The target is a polymerase nucleotidyl transferase domain-containing protein from Spirochaeta, possibly just one domain of it.

Target sequence: MSTGQDQIQSIVSKLINEYHPQEIYLYGSFAWGEPNEDSDIDFCIILPDSKESQADRIRRGLYALKGEKCPVDLLVLTVDEIAERKNHPSTLIYRVINEGVKLYAAA

Starting minibinder sequence: MTLEEKFRKYAKDYSEEDIEELYKEFKEFLKEKGYEDLEPFIERGAYILLFVLFKEFMAWRRRR

Modelled complex:
């Protein structure tokens, strides 16, 4: 089994603590394809709401993950922000929700 | 890969002269907004962050 699985669980724990999110998805090569040494681990974090810009949300997450060995890429959106795109099959968000791996959902 | 190299991939449909000017302005944007600390993350592989920043940069640029 790859060390990527252990890294993913460590990262998810930190993301939960940082964001208190509604959901977290794994997507990209680690979810759909053939990751390599240069592959980021791609996470999509869905928040109930936020007053921060997307860049500021991503900054918080990246700092919370400082020290993790593997490069991480974060997409941090609110429920309202995904509502506009989740029904459009050509969008990344549609693919994340329908083809990604749900790693966490709040009760 | 450097920040400039990754930025150029996003701007590949622009002329070389336009890309050089856009990159200079992008660096000004990062400085003005206080996002320079994000550059190492982008260089490591945060492509979504670069896309988000590029979108915010283009909006910022339009208003200047």
């Amino acid at each position: 089994m790859s060390t990527g699985q252990d890294q993913i669980q460590s990262i998810v724990s930190k993301l939960i603590n940082e964001y208190h999110p509604q959901e977290i998805y794994l997507y990209g090569s680690f979810a759909w394809g053939e990751p390599n040494e240069d592959s980021d681990i791609d996470f999509c974090i869905i928040l109930p709401d936020s007053k921060e810009s997307q860049a500021d949300r991503i900054r918080r997450g990246l700092y919370a993950l400082k020290g993790e060995k593997c490069p991480v890429d974060l997409l941090v959106l609110t429920v309202d922000e995904i509502a506009e795109r989740k029904n459009h099959p050509s969008t990344l968000i549609y693919r994340v929700i329908n083809e990604g791996v749900k790693l966490y959902a709040a009760a | 890969m450097t920040l400039e190299e990754k930025f150029r991939k996003y701007a590949k449909d622009y002329s070389e002269e336009d890309i050089e000017e856009l990159y200079k302005e992008f660096k000004e944007f990062l400085k003005e907004k206080g996002y320079e600390d994000l550059e190492p993350f982008i260089e490591r592989g945060a492509y979504i962050l670069l896309f988000v920043l590029f979108k915010e940069f283009m909006a910022w640029r339009r208003r200047r």

All structures and binding effects here are computed, and none is measured.

## Mutant 1

Q: Hey, P40->D + F41->E + A46->S + Y47->F in the binder: good idea or bad idea for binding?

A: Bad idea; predicted binding drops below the baseline, the best design so far, which stays unchanged. Binder F41 lies against target L62, Y63 and K66, while E41 reaches only L62. Losing that aromatic surface may outweigh the new hydrogen bond from binder S46 to target D73. Binder F47 keeps a backbone hydrogen bond to target D73, and binder position 40 makes no lasting contact either way.

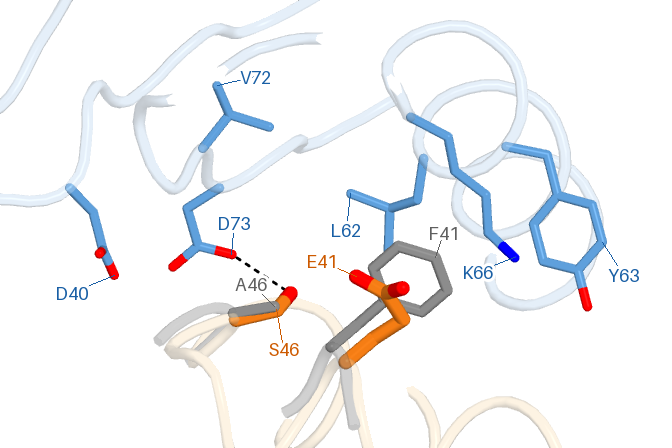
F41->E and A46->S near target L62, Y63, K66 and D73, with old side chains gray, new ones orange and target residues blue. Dashes in these pictures mark polar contacts in a single prediction; the text follows the consensus of the predictions, so the two can differ.

## Mutant 2

Q: Would you kindly tell me whether L30->M + I48->T is a gain or a loss?

A: Seemingly neither; predicted binding holds steady, and the baseline stays. Binder I48, in helix 4, rests on target strand residues D73, L74 and L75. T48 keeps the backbone hydrogen bond to target D73 and adds one through its hydroxyl, but packs only against L75, perhaps an even trade. Binder position 30 stays off the interface.

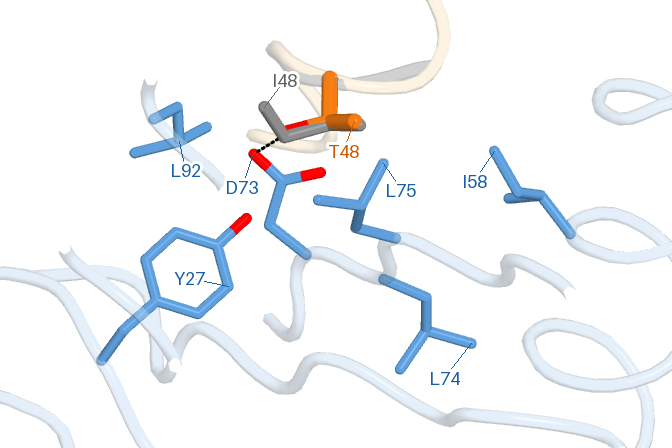
I48->T beside target D73, L74 and L75.

## Mutant 3

Q: Compared with the baseline, does D37->S + L38->Q + F41->Q improve binding?

A: No, predicted binding declines sharply, with no reliable bound arrangement. In the baseline, binder D37 forms a salt bridge with target R59 and a hydrogen bond with Y63, while binder L38 leans on target R59. Stripping helix 3 of both charge and hydrophobic surface probably undoes its fit to this target helix.

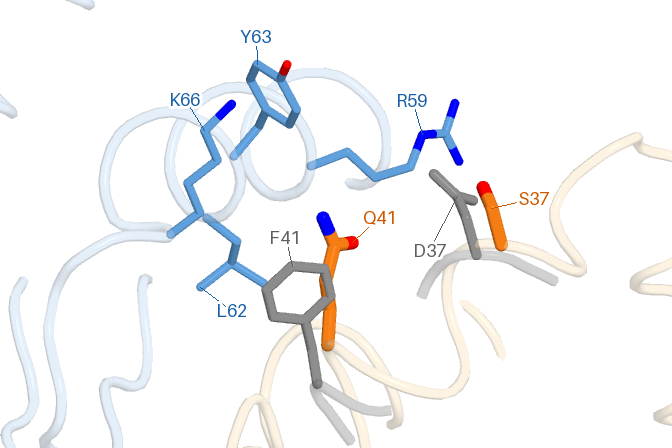
F41->Q and D37->S with target R59, L62, Y63 and K66.

## Mutant 4

Q: L3->F + A46->S + Y47->N + I48->T: good idea or bad?

A: Good idea; predicted affinity rises, and this becomes the baseline. Binder loop residue 46, previously just grazing the target, now hydrogen-bonds to target D73. So does binder T48, which also packs against target L74 and L75. Binder N47 preserves its backbone bond, and F3 makes no steady contact. Small hydroxyl side chains plausibly suit the target's carboxylate, though no substitution is tested alone.

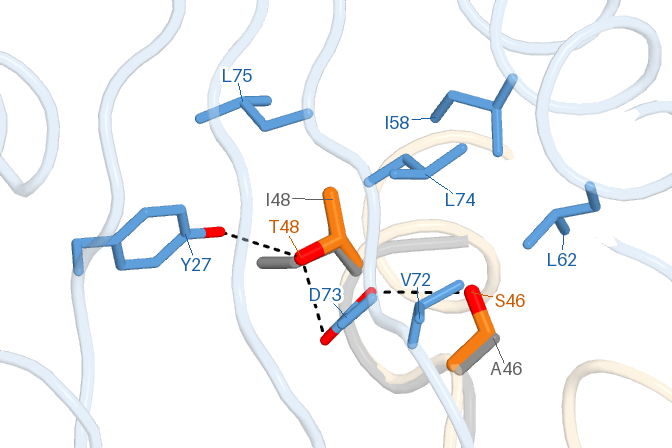
I48->T and A46->S near target V72, D73, L74 and L75.

## Mutant 5

Q: In your view, is F41->I + L49->F + L53->V a gain or a loss?

A: Seemingly a large loss in predicted binding. Binder F49 spreads from target I58 onto A55, R59 and L62, and neighboring binder residues add packing, while V53 still only brushes target A55. However, binder I41 loses target Y63, and binder Y35 loses a hydrogen bond to target S53. The contacts do not readily explain so large a drop; extra packing is no guarantee.

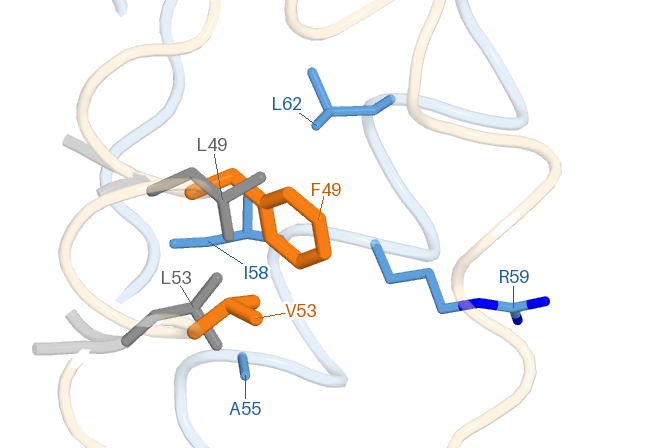
L49->F and L53->V facing target A55, I58, R59 and L62.

## Mutant 6

Q: Could you tell me if D37->Q + S46->D improves on the baseline?

A: No, modelled binding falls steeply, and the binder cannot be placed with confidence. Binder Q37 lacks the charge that pairs with target R59. Binder D46 puts a carboxylate where serine bonds to target D73, inviting repulsion. Either could be responsible.

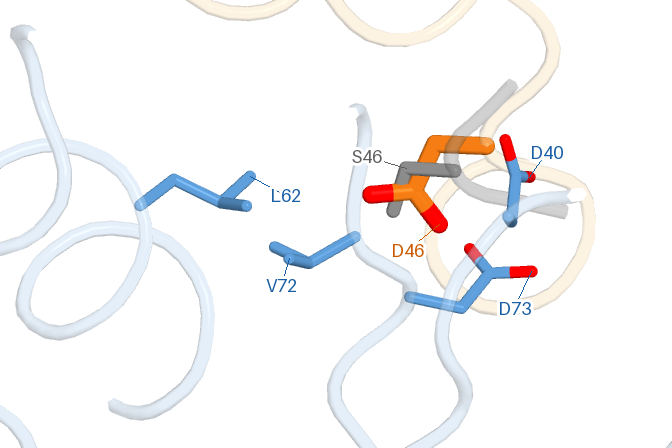
S46->D near target D40, V72 and D73.

## Mutant 7

Q: How about D37->H + N47->H + V52->M: good or bad for binding?

A: Bad; predicted binding plunges, leaving no dependable complex. Histidine cannot supply binder D37's negative charge. Binder V52 nestles against target Q54, A55 and I58, where a longer methionine may not fit. Binder position 47 bonds through its backbone, making it a less obvious suspect.

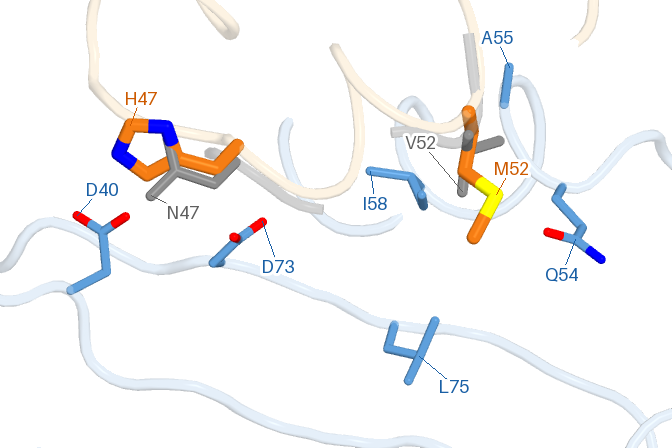
V52->M and N47->H with target Q54, A55, I58 and D73.

## Mutant 8

Q: Would you call D37->N + L38->A + F41->V + L53->W a gain or a loss?

A: Seemingly a heavy loss, with no convincing complex predicted. Binder N37 resembles aspartate but is neutral, while A38 and V41 offer less surface to target R59, L62 and Y63. Binder W53 adds bulk where leucine only skims target A55. Their separate effects cannot be untangled.

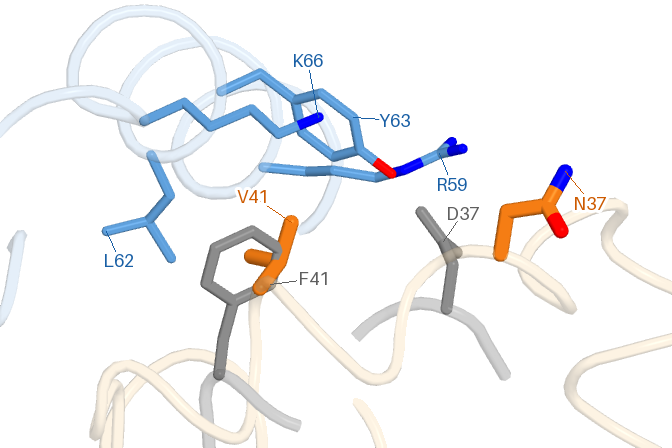
F41->V and D37->N opposite target R59, L62, Y63 and K66.

## Mutant 9

Q: Against the baseline, does R44->F + N47->E + L53->V + E56->R bind better?

A: No, computed binding is far weaker, and the binder's placement is uncertain. Binder E56 accepts a hydrogen bond from target A55's backbone, a role arginine's side chain cannot fill. Binder E47 brings negative charge near target D73, and F44 removes positive charge near target D40 and E68. These changes may all contribute, while binder position 53 has little contact to lose.

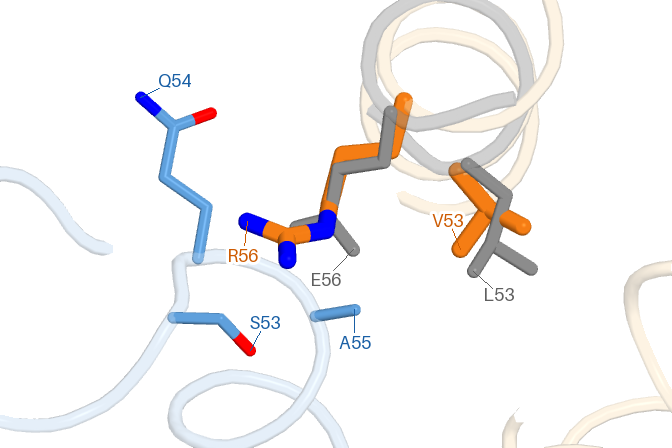
E56->R and L53->V beside target S53, Q54 and A55.

## Mutant 10

Q: Hey, D37->N + L49->R: good idea or bad idea?

A: Bad idea; predicted binding collapses, with no trustworthy bound structure. Binder N37 again gives up the salt bridge to target R59. Binder R49 replaces a leucine resting on target I58, plausibly forcing positive charge into a hydrophobic spot near that same target arginine.

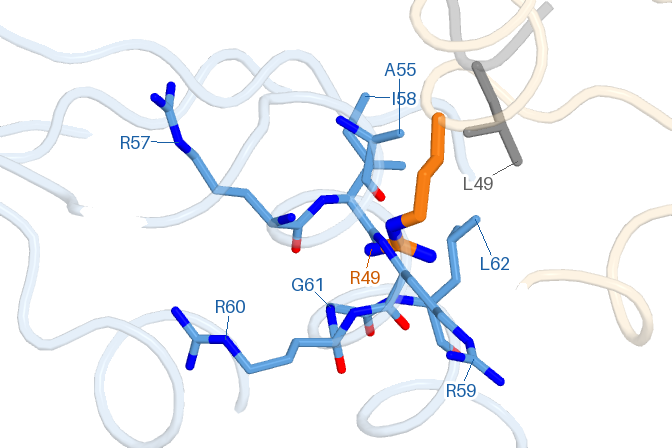
L49->R laid onto the earlier design's pose, near target A55, I58, R59 and L62.

## Mutant 11

Q: Is L38->F + R44->E + T48->V a gain or a loss, would you say?

A: Seemingly a loss in predicted binding. Binder V48 keeps its backbone bond and strand packing but has no hydroxyl for target D73. Binder F38 reaches target A55 as well as R59, yet nearby binder Y35 loses hydrogen bonds to target S53 and D56. Binder E44 hardly meets the target. The lost polar contacts are a plausible cause.

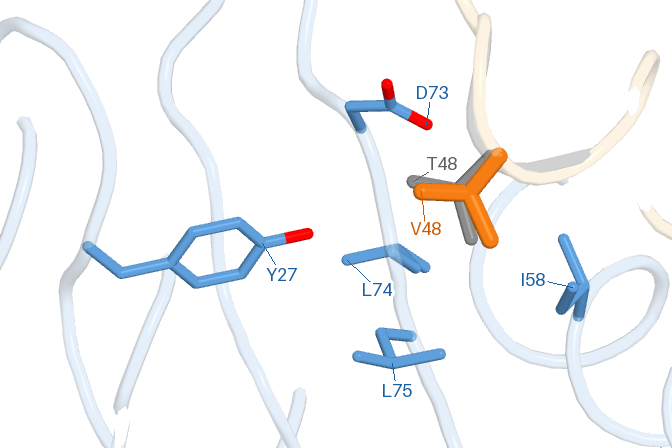
T48->V against target D73, L74 and L75.

## Mutant 12

Q: Could you kindly say whether G34->Y + D37->Y + F41->Y improves binding?

A: No, predicted binding declines greatly, and no clear binding mode emerges. Binder Y37 cannot form a salt bridge with target R59, and Y41 adds a hydroxyl near target L62 and Y63. Replacing binder G34, at the edge of target R59, may also strain its loop.

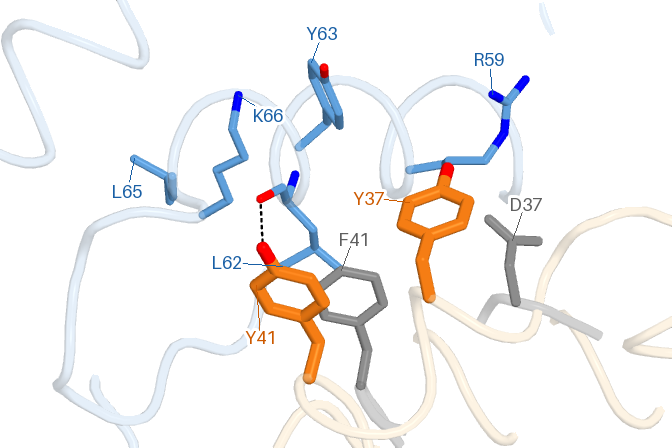
F41->Y and D37->Y near target R59, L62, Y63 and K66.

## Mutant 13

Q: F41->I + I42->H + L53->D + E56->F: good or bad?

A: Bad; expected binding drops a long way, with the binder's position unresolved. Binder I41 removes the ring lying on target Y63, and F56 has no side-chain acceptor for target A55's backbone. Binder I42 and L53 make little or no target contact, but polar replacements might disturb the binder's own fold.

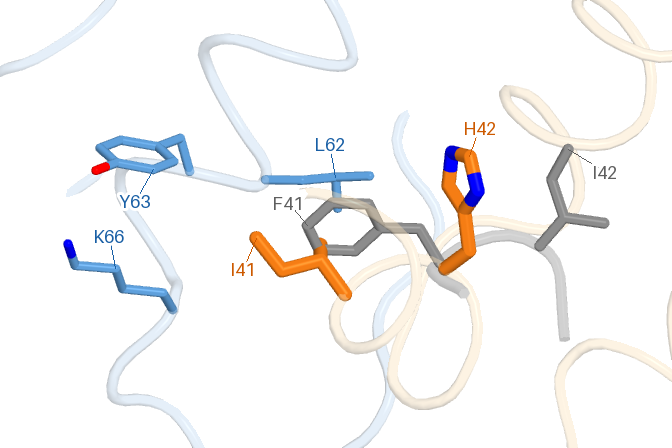
F41->I and I42->H with target L62, Y63 and K66.

## Mutant 14

Q: Would you kindly judge Y10->M + L38->T + F57->M: gain or loss?

A: Seemingly a gain in predicted binding, making this the baseline. Binder T38 packs against target R59 as leucine does, and neither methionine holds a target contact. Elsewhere, binder R44 bonds to target K69's backbone, binder L49 reaches target A55, and binder Y35 shifts from target S53 and A55 toward R59. Binder N47 loses its bond to target D73. The interface may be settling differently, but no single cause stands out.

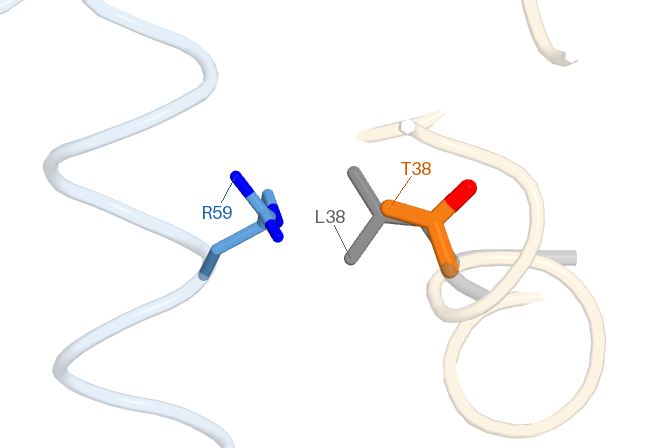
L38->T beside target R59.

## Mutant 15

Q: Compared with the baseline, does K9->R + E39->I improve binding?

A: Yes, predicted binding improves, and both substitutions are kept. Neither binder position, in helices 1 and 3, steadily touches the target before or after. Binder G34 regains a backbone hydrogen bond to target R59 and binder Y35 returns to target A55, while binder R44 releases target K69. The effect is presumably indirect.

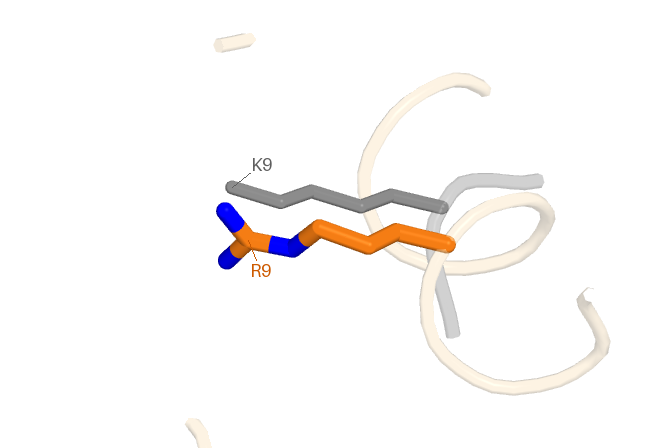
K9->R, with no target residue close enough to draw.

## Mutant 16

Q: Hey, D37->Y + F41->Y: good idea or bad idea?

A: Bad idea; predicted binding falls sharply, without a credible complex, so the baseline stands. Binder G34 is intact here, unlike in mutant 12, so this pair suffices for the damage. Losing binder D37's bonds to target R59 and Y63 is a likely reason, though altering binder F41's fit against target L62 and Y63 may contribute.

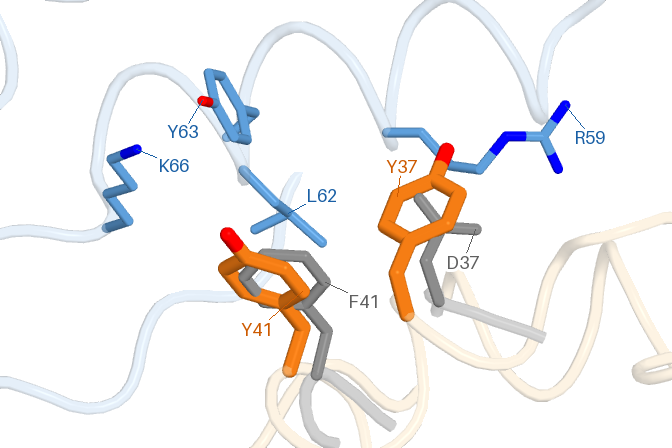
F41->Y and D37->Y facing target R59, L62, Y63 and K66.

## What the predictions favor

Mutant 15 is the best design, predicted to bind far better than the start, with a confidently modelled interface. It carries L3->F + K9->R + Y10->M + L38->T + E39->I + A46->S + Y47->N + I48->T + F57->M.

Final sequence: MTFEEKFRRMAKDYSEEDIEELYKEFKEFLKEKGYEDTIPFIERGSNTLLFVLFKEMMAWRRRR

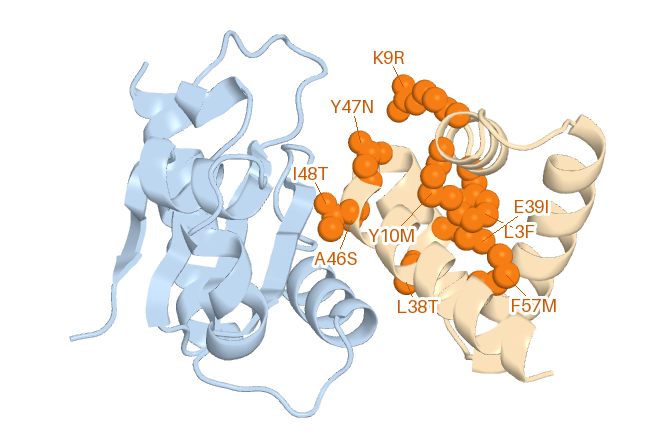
The final complex, target pale blue and binder pale orange, with side chains that differ from the start as orange spheres.

Against the target helix, the predictions favor a negative charge at binder 37 for target R59 and Y63, and phenylalanine at binder 41 for target L62 and Y63. Every mutant replacing either fares worse, although neither is changed alone. Binder G34, Y35 and a compact T38 also meet target R59, with Y35 hydrogen-bonding to target D56.

Along the target strand, the predictions favor small hydroxyl side chains at binder 46 and 48, with T48 bonding to target D73 and packing against L74 and L75. Modest hydrophobic residues at binder 49, 52 and 53 cover target Q54, A55 and I58.

The predictions argue against acids near target D73, extra bulk or charge at binder 49, 52 and 53, and replacing binder E56, though all this evidence comes from combined substitutions. They favor preserving the central contacts while exploring positions outside the interface, which can improve predicted binding too.